Researcher: An aspartate stands out in this site, a charged residue on a helix of mostly small or nonpolar side chains. The target is a GYD domain-containing protein from Actinomycetes: MAHYLIEVGYTPQSWSSQIDRPASPIDRISPSLAACGGTLQSLYYAFGEVDVVGVIDFPTPEDAAAFALAIGSSGALRLFRTTPLMSVDQGLESLRRAGEIRRHYAPPLTVSVVDQPARS

The starting minibinder is: GKEEMIAFVKKEGEELVGKLEDEGEKKELREIVEAIVKSPRKLKLAYTNLRNMSSPASKIRYLEVLYAN

In silico complex, binder last:
Amino acid sequence: MAHYLIEVGYTPQSWSSQIDRPASPIDRISPSLAACGGTLQSLYYAFGEVDVVGVIDFPTPEDAAAFALAIGSSGALRLFRTTPLMSVDQGLESLRRAGEIRRHYAPPLTVSVVDQPARS
Amino acid sequence: GKEEMIAFVKKEGEELVGKLEDEGEKKELREIVEAIVKSPRKLKLAYTNLRNMSSPASKIRYLEVLYAN
């Protein structure tokens, strides 16, 4: 299981229909989650640049992508964005590895301070 | 615990059965719920996801799809 940030924007046509018949977006997506082994952790209306924000767990990236394609193909959405998330522990391990990796990278900058000892 | 999850999912299932009129549909839904609670993976999914849902029709559809997958 991995965590994914889901961000959704609705078209004006979709909003018009939803105003006429308000319904829980949780109820709307949950059968699709069952089909891909997904678990809804949280979901919120945002009413900003995106309209809905949530965190959903999926067993594999393929499941997350299939969910995104299935929901995003409906025509009701102007935006469906999926961002894989990392735990804090995973992020810390990435930082540790970056410390080792960067020792081997010559950046596209001039490094004139490569010191010879003392230039003695 | 596991027992708490089973109790919740069975309670949800019986409430949904009570909204059905057809005896065949009631029997089928009860069988679906029993199969789900016997699967540790499906039980945990149902416990987590049903708690967030409100519509009886959506809950029944959720359980049907979960049972099939």

How do they meet?

Modeller: That aspartate, target Asp27, hydrogen-bonds to the binder's loop at Ser54 and Ser55. Binder helix 4 lies along target Asp27, Ser30, Pro31, Ala34 and Ala35, while helix 3 meets target Ile26 and Gly37 through Leu40. All structures and binding effects here are computed, and only experiments could confirm them.

Researcher: What happens with leucine in place of the binder's Asn49, glutamate in place of Met53 and phenylalanine in place of Tyr62?

Modeller: Predicted affinity decreases sharply, with no reliable pose. Leucine cannot reproduce Asn49's hydrogen bonds to the backbone of target Gly38 and Leu40, and glutamate may repel target Asp27, which Met53 touches.

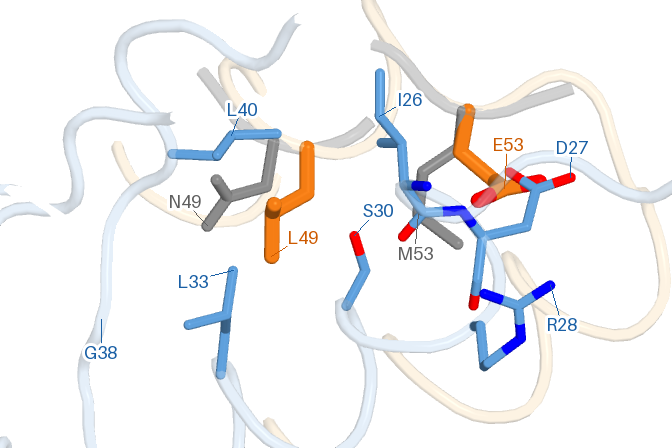
Glutamate in place of Met53 and leucine in place of Asn49 are overlaid on the earlier pose, with old side chains gray, new ones orange and target residues, including Asp27 and Leu40, blue. Each close-up shows one of several predicted models, with close polar atoms joined by dashes; a bond that most other predictions lack is treated as absent in the text.

Researcher: And arginine in place of Glu28, alanine in place of Ser58 and histidine in place of Asn69?

Modeller: This candidate is strongly favored by the calculation and becomes the incumbent, the design that further substitutions build on. Ala58 keeps serine's contact with target Asp27, terminal His69 still meets target Ala35, and Arg28 on binder helix 2 has no steady partner. Binder Val65 gains target Pro31, while Ser55 loses its packing against Asp27. Alanine may stabilize helix 4, but its contribution is not isolated.

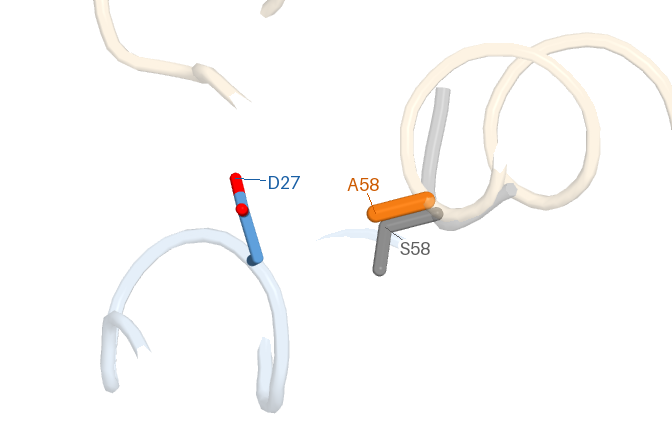
Alanine in place of Ser58 is shown with target Asp27.

Researcher: What about alanine in place of Val17, lysine in place of Glu21 and histidine in place of Asn52?

Modeller: Predicted affinity is essentially unchanged, so the incumbent stays. Binder positions 17 and 21 make no lasting target contact. In the incumbent, Asn52 touches target Ile26 and hydrogen-bonds to the Leu40 backbone; histidine does both and also rests against Leu40.

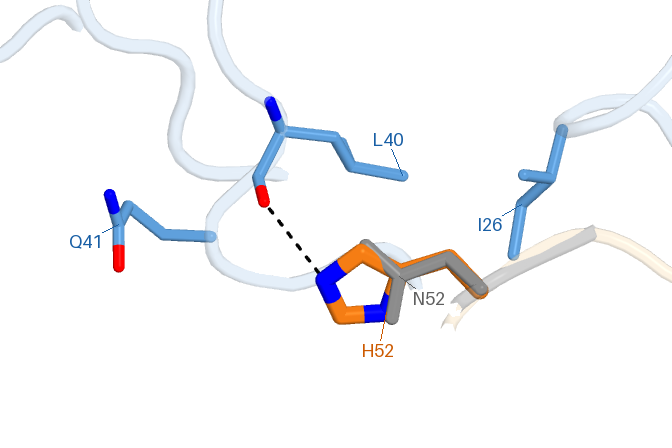
Histidine in place of Asn52 appears with target Ile26, Leu40 and Gln41.

Researcher: Glutamine in place of Asn49, methionine in place of Asn52 and isoleucine in place of Tyr62?

Modeller: These are predicted to impair binding severely, leaving the placement uncertain. Glutamine may be too long for Asn49's bonds to the target backbone, methionine lacks Asn52's polar group, and isoleucine removes the ring covering target Ser30 and Ala34.

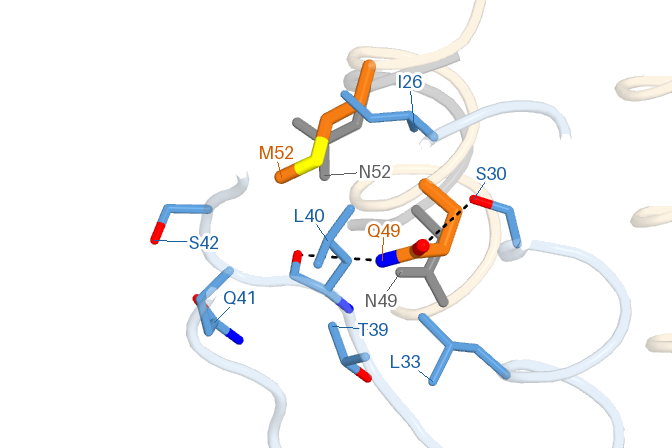
Glutamine in place of Asn49 and methionine in place of Asn52 appear with target Ile26, Thr39 and Leu40.

Researcher: How about isoleucine in place of Ser54, phenylalanine in place of Ser55 and glycine in place of Ala58?

Modeller: The calculation heavily disfavors them and finds no convincing arrangement. All three positions contact target Asp27 in the incumbent. Isoleucine removes the hydroxyl that bonds to it, and glycine may loosen helix 4.

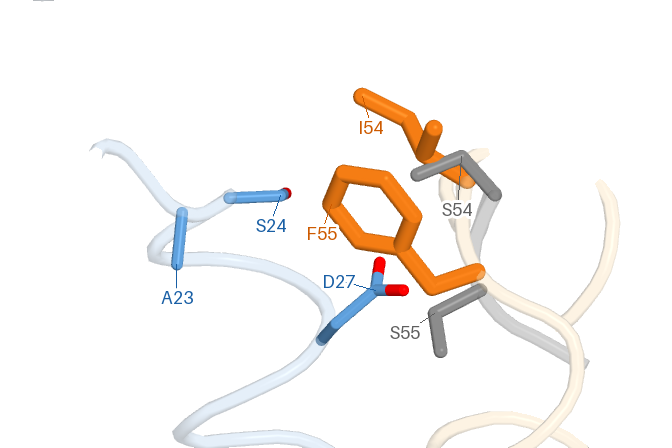
Isoleucine in place of Ser54 and phenylalanine in place of Ser55 appear with target Ser24 and Asp27.

Researcher: Arginine in place of Lys44 and leucine in place of Ser55?

Modeller: Predicted binding stays level, and neither is kept. Position 44, on binder helix 3, has no steady partner either way. Leu55 adds packing against target Asp27 and retains the hydrogen bond, which comes from the binder's backbone and so needs no serine.

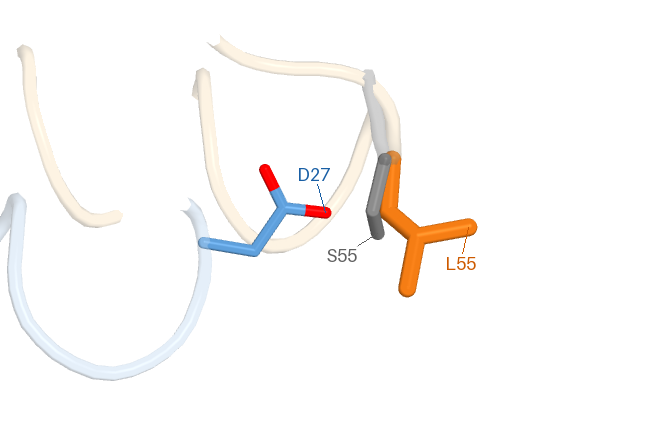
Leucine in place of Ser55 is drawn beside target Asp27.

Researcher: What of lysine in place of Met53 and phenylalanine in place of His69?

Modeller: This candidate is predicted to bind far more weakly. Without a trustworthy pose I can only infer why: lysine brings charge where methionine lies against target Ser30, and phenylalanine removes histidine's polarity beside target Ala35.

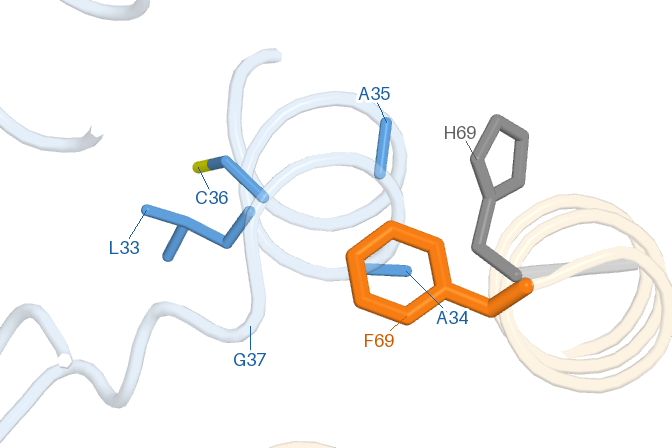
Phenylalanine in place of His69 is overlaid on the earlier pose near target Ala34 and Ala35.

Researcher: Threonine in place of Ala58, alanine in place of Arg61 and asparagine in place of His69?

Modeller: Predicted affinity decreases greatly. Thr58 still meets target Asp27, but short Ala61 only grazes target Pro31, which binder Val65 also loses. Asn69 merely brushes target Ala34 and Ala35. Thinner coverage of the target helix is a plausible cause.

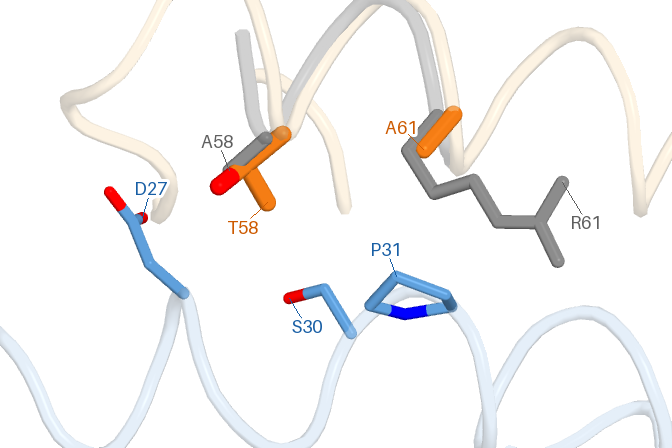
Threonine in place of Ala58 and alanine in place of Arg61 appear with target Asp27, Ser30 and Pro31.

Researcher: And aspartate in place of Thr48 with lysine in place of Arg61?

Modeller: The pair is predicted to improve binding and joins the incumbent. Asp48, on helix 3, lies against target Thr39 as threonine does. Lys61 keeps target Pro31, offering, like arginine, a hydrocarbon stem suited to proline's ring. These unchanged contacts do not explain the gain.

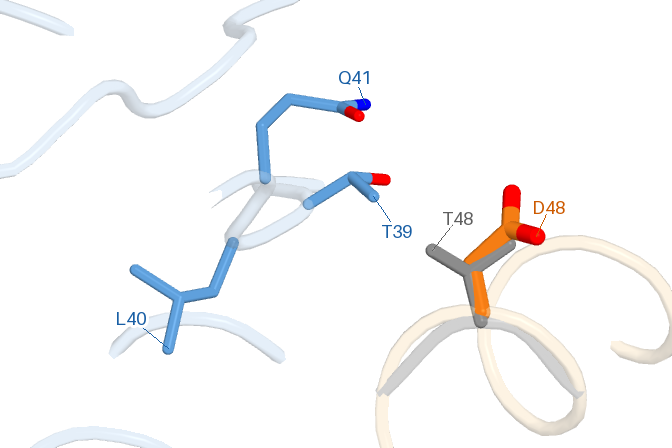
Aspartate in place of Thr48 is shown with target Thr39, Leu40 and Gln41.

Researcher: Lysine in place of Arg51, histidine in place of Asn52 and leucine in place of Ser55?

Modeller: Predicted affinity increases, making this the incumbent. His52 adds packing against target Leu40, and Leu55 against target Asp27, both preserving their hydrogen bonds. Binder position 51 has no steady contact before or after. The extra packing may help, but each appears in an earlier neutral candidate, so the gain could depend on their combination, on Lys51 or on the changed background.

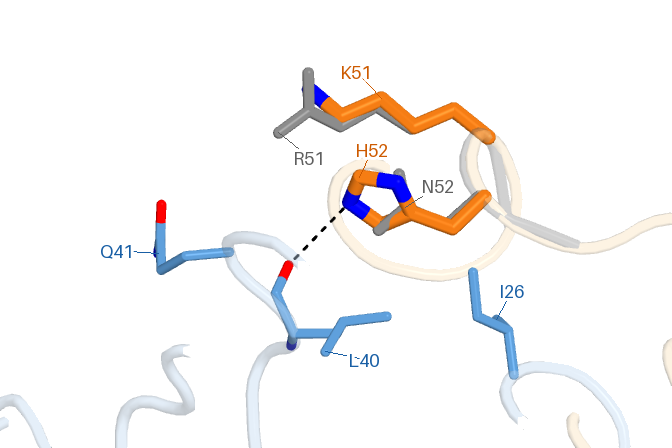
Histidine in place of Asn52 and lysine in place of Arg51 appear with target Ile26 and Leu40.

Researcher: What about lysine in place of Asp48, leucine in place of Ala58 and asparagine in place of His69?

Modeller: They are strongly disfavored by the calculation. Their respective contacts with target Thr39, Asp27 and Ala35 persist, and binder Met53 even gains Asp27, so contacts alone give no explanation. Charge reversal or leucine's bulk might be responsible.

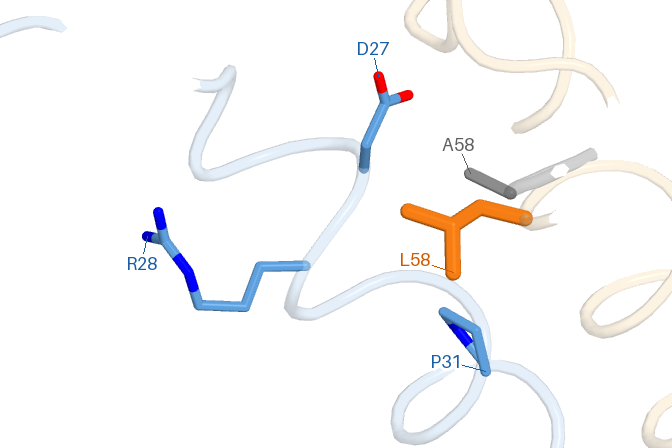
Leucine in place of Ala58 is drawn with target Asp27, Arg28 and Pro31.

Researcher: Asparagine in place of His52, arginine in place of Lys61 and methionine in place of Val65?

Modeller: That candidate is predicted to bind more weakly. Asn52 keeps target Ile26 but loses Leu40, and Arg61 retains target Pro31. Met65 also touches Pro31 but gives up target Ala34 and Ala35, suggesting that compact valine fits this patch better.

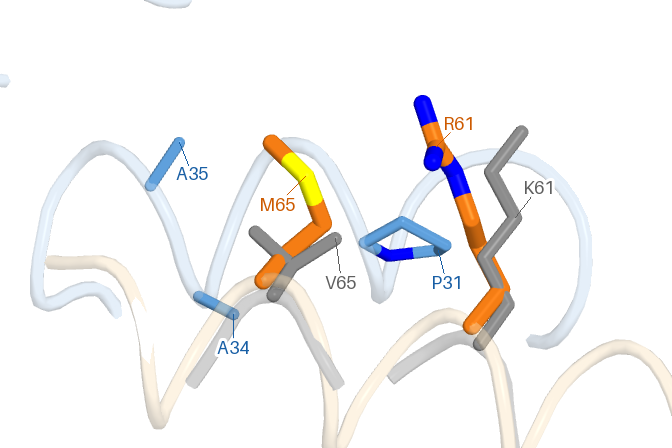
Methionine in place of Val65 and arginine in place of Lys61 appear with target Pro31, Ala34 and Ala35.

Researcher: Glutamine in place of Tyr62 and valine in place of His69?

Modeller: A large decrease in predicted affinity follows, with no dependable pose. Both substitutions remove rings, perhaps costing broad contact with target Ser30, Ala34 and Ala35.

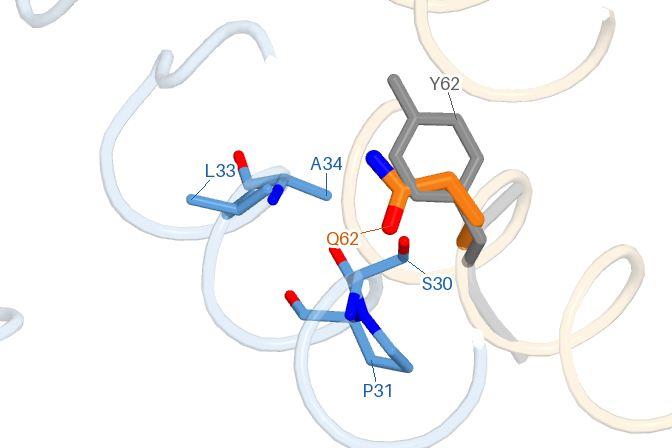
Glutamine in place of Tyr62 is overlaid on the earlier pose near target Ser30 and Ala34.

Researcher: How do leucine in place of Lys61 and asparagine in place of Leu66 fare?

Modeller: They are predicted to impair binding greatly, and the complex is unresolved. Branched leucine may fit target Pro31 less well than lysine. Leu66 only skims target Ala34, so asparagine might instead act by destabilizing binder helix 4.

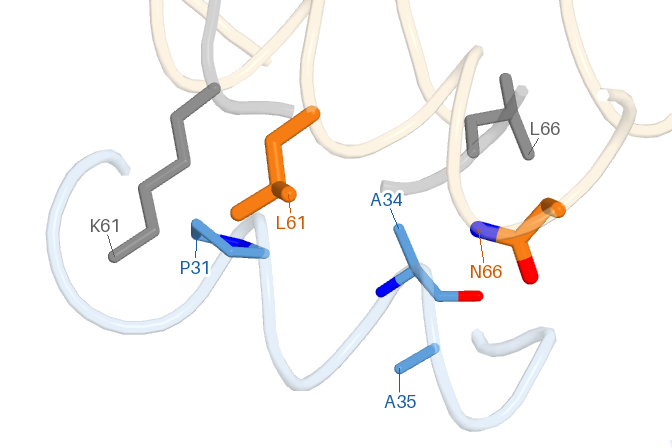
Asparagine in place of Leu66 and leucine in place of Lys61 appear with target Pro31 and Ala34.

Researcher: Tryptophan in place of Met53, lysine in place of Ser54 and lysine in place of Val65?

Modeller: Much weaker binding is predicted, without a settled pose. Tryptophan may crowd target Ser30, Lys54 sacrifices the hydroxyl bonded to target Asp27, and Lys65 brings charge to a nonpolar patch.

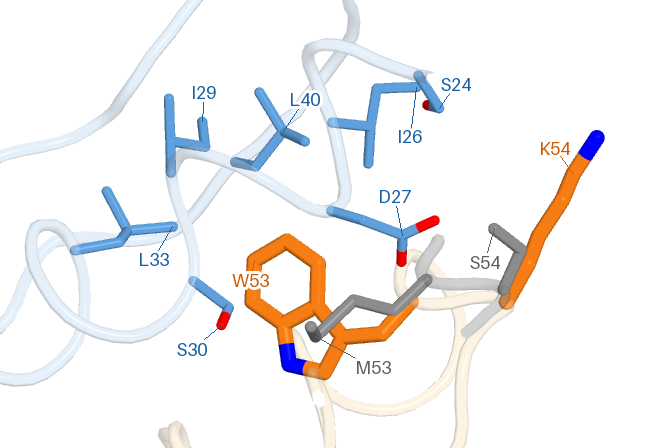
Tryptophan in place of Met53 and lysine in place of Ser54 appear with target Ile26, Asp27 and Ser30.

Researcher: And glutamate in place of Lys61, glutamine in place of Tyr62 and asparagine in place of His69?

Modeller: The calculation strongly disfavors this candidate and cannot place it reliably. The rings covering target Ser30, Ala34 and Ala35 are again gone, and glutamate near target Pro31 might be repelled by Asp27, a helical turn away.

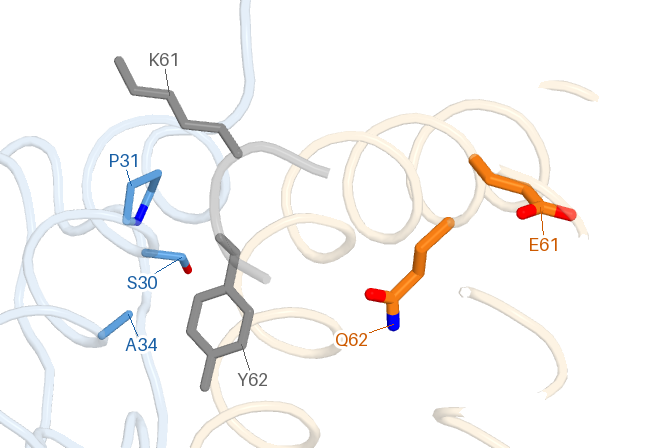
Glutamine in place of Tyr62 and glutamate in place of Lys61 are overlaid on the earlier pose near target Ser30, Pro31 and Ala34.

Researcher: Leucine in place of Asp48, histidine in place of Ala58 and alanine in place of His69?

Modeller: Predicted affinity decreases steeply. Leu48 and His58 keep target Thr39 and Asp27 respectively, and binder Met53 gains Asp27. However, Ala69 loses target Ala35 and hardly reaches Ala34, while Val65 loses target Pro31. Bulk at position 58 or the shortened terminal side chain may unseat helix 4.

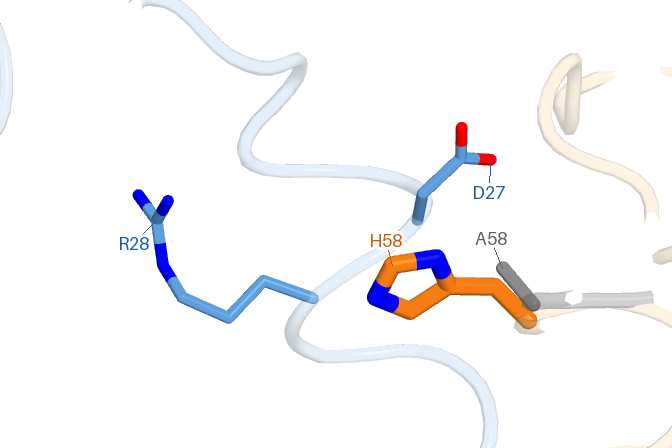
Histidine in place of Ala58 is shown with target Asp27 and Arg28.

Researcher: Which design is best overall?

Modeller: The incumbent carrying Arg28, Asp48, Lys51, His52, Leu55, Ala58, Lys61 and His69. It is predicted to bind far more tightly than the start, with a confidently modelled interface: GKEEMIAFVKKEGEELVGKLEDEGEKKRLREIVEAIVKSPRKLKLAYDNLKHMSLPAAKIKYLEVLYAH

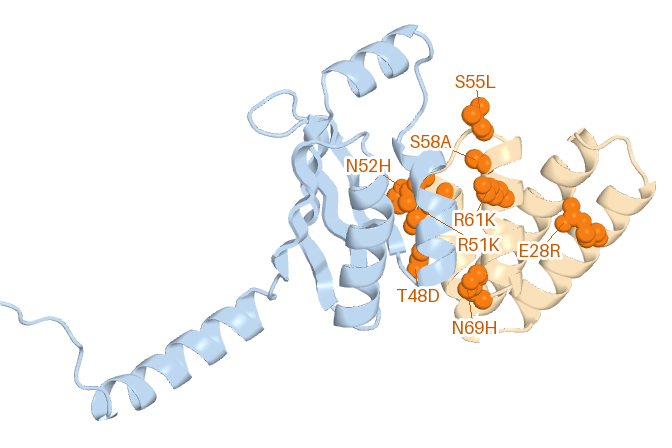
The whole final complex shows the target in pale blue, the binder in pale orange and side chains that differ from the start as orange spheres.

Researcher: So what does this target want from a binder?

Modeller: The predictions favor hydrogen bonding to target Asp27 from Ser54 and the loop backbone, with Leu55 and small Ala58 alongside. They favor polar Asn49 and His52 for the target backbone around Leu40, with Leu45 and Asp48 against target Gly37 and Thr39. Along the target helix, they favor close packing from uncharged Met53, long Lys61, compact Val65 and the rings of Tyr62 and His69.

They disfavor candidates that remove those hydrogen-bonding groups or rings, put charge at binder positions 53 or 65, or enlarge position 58. Because the substitutions come in groups, each single-position preference remains an inference.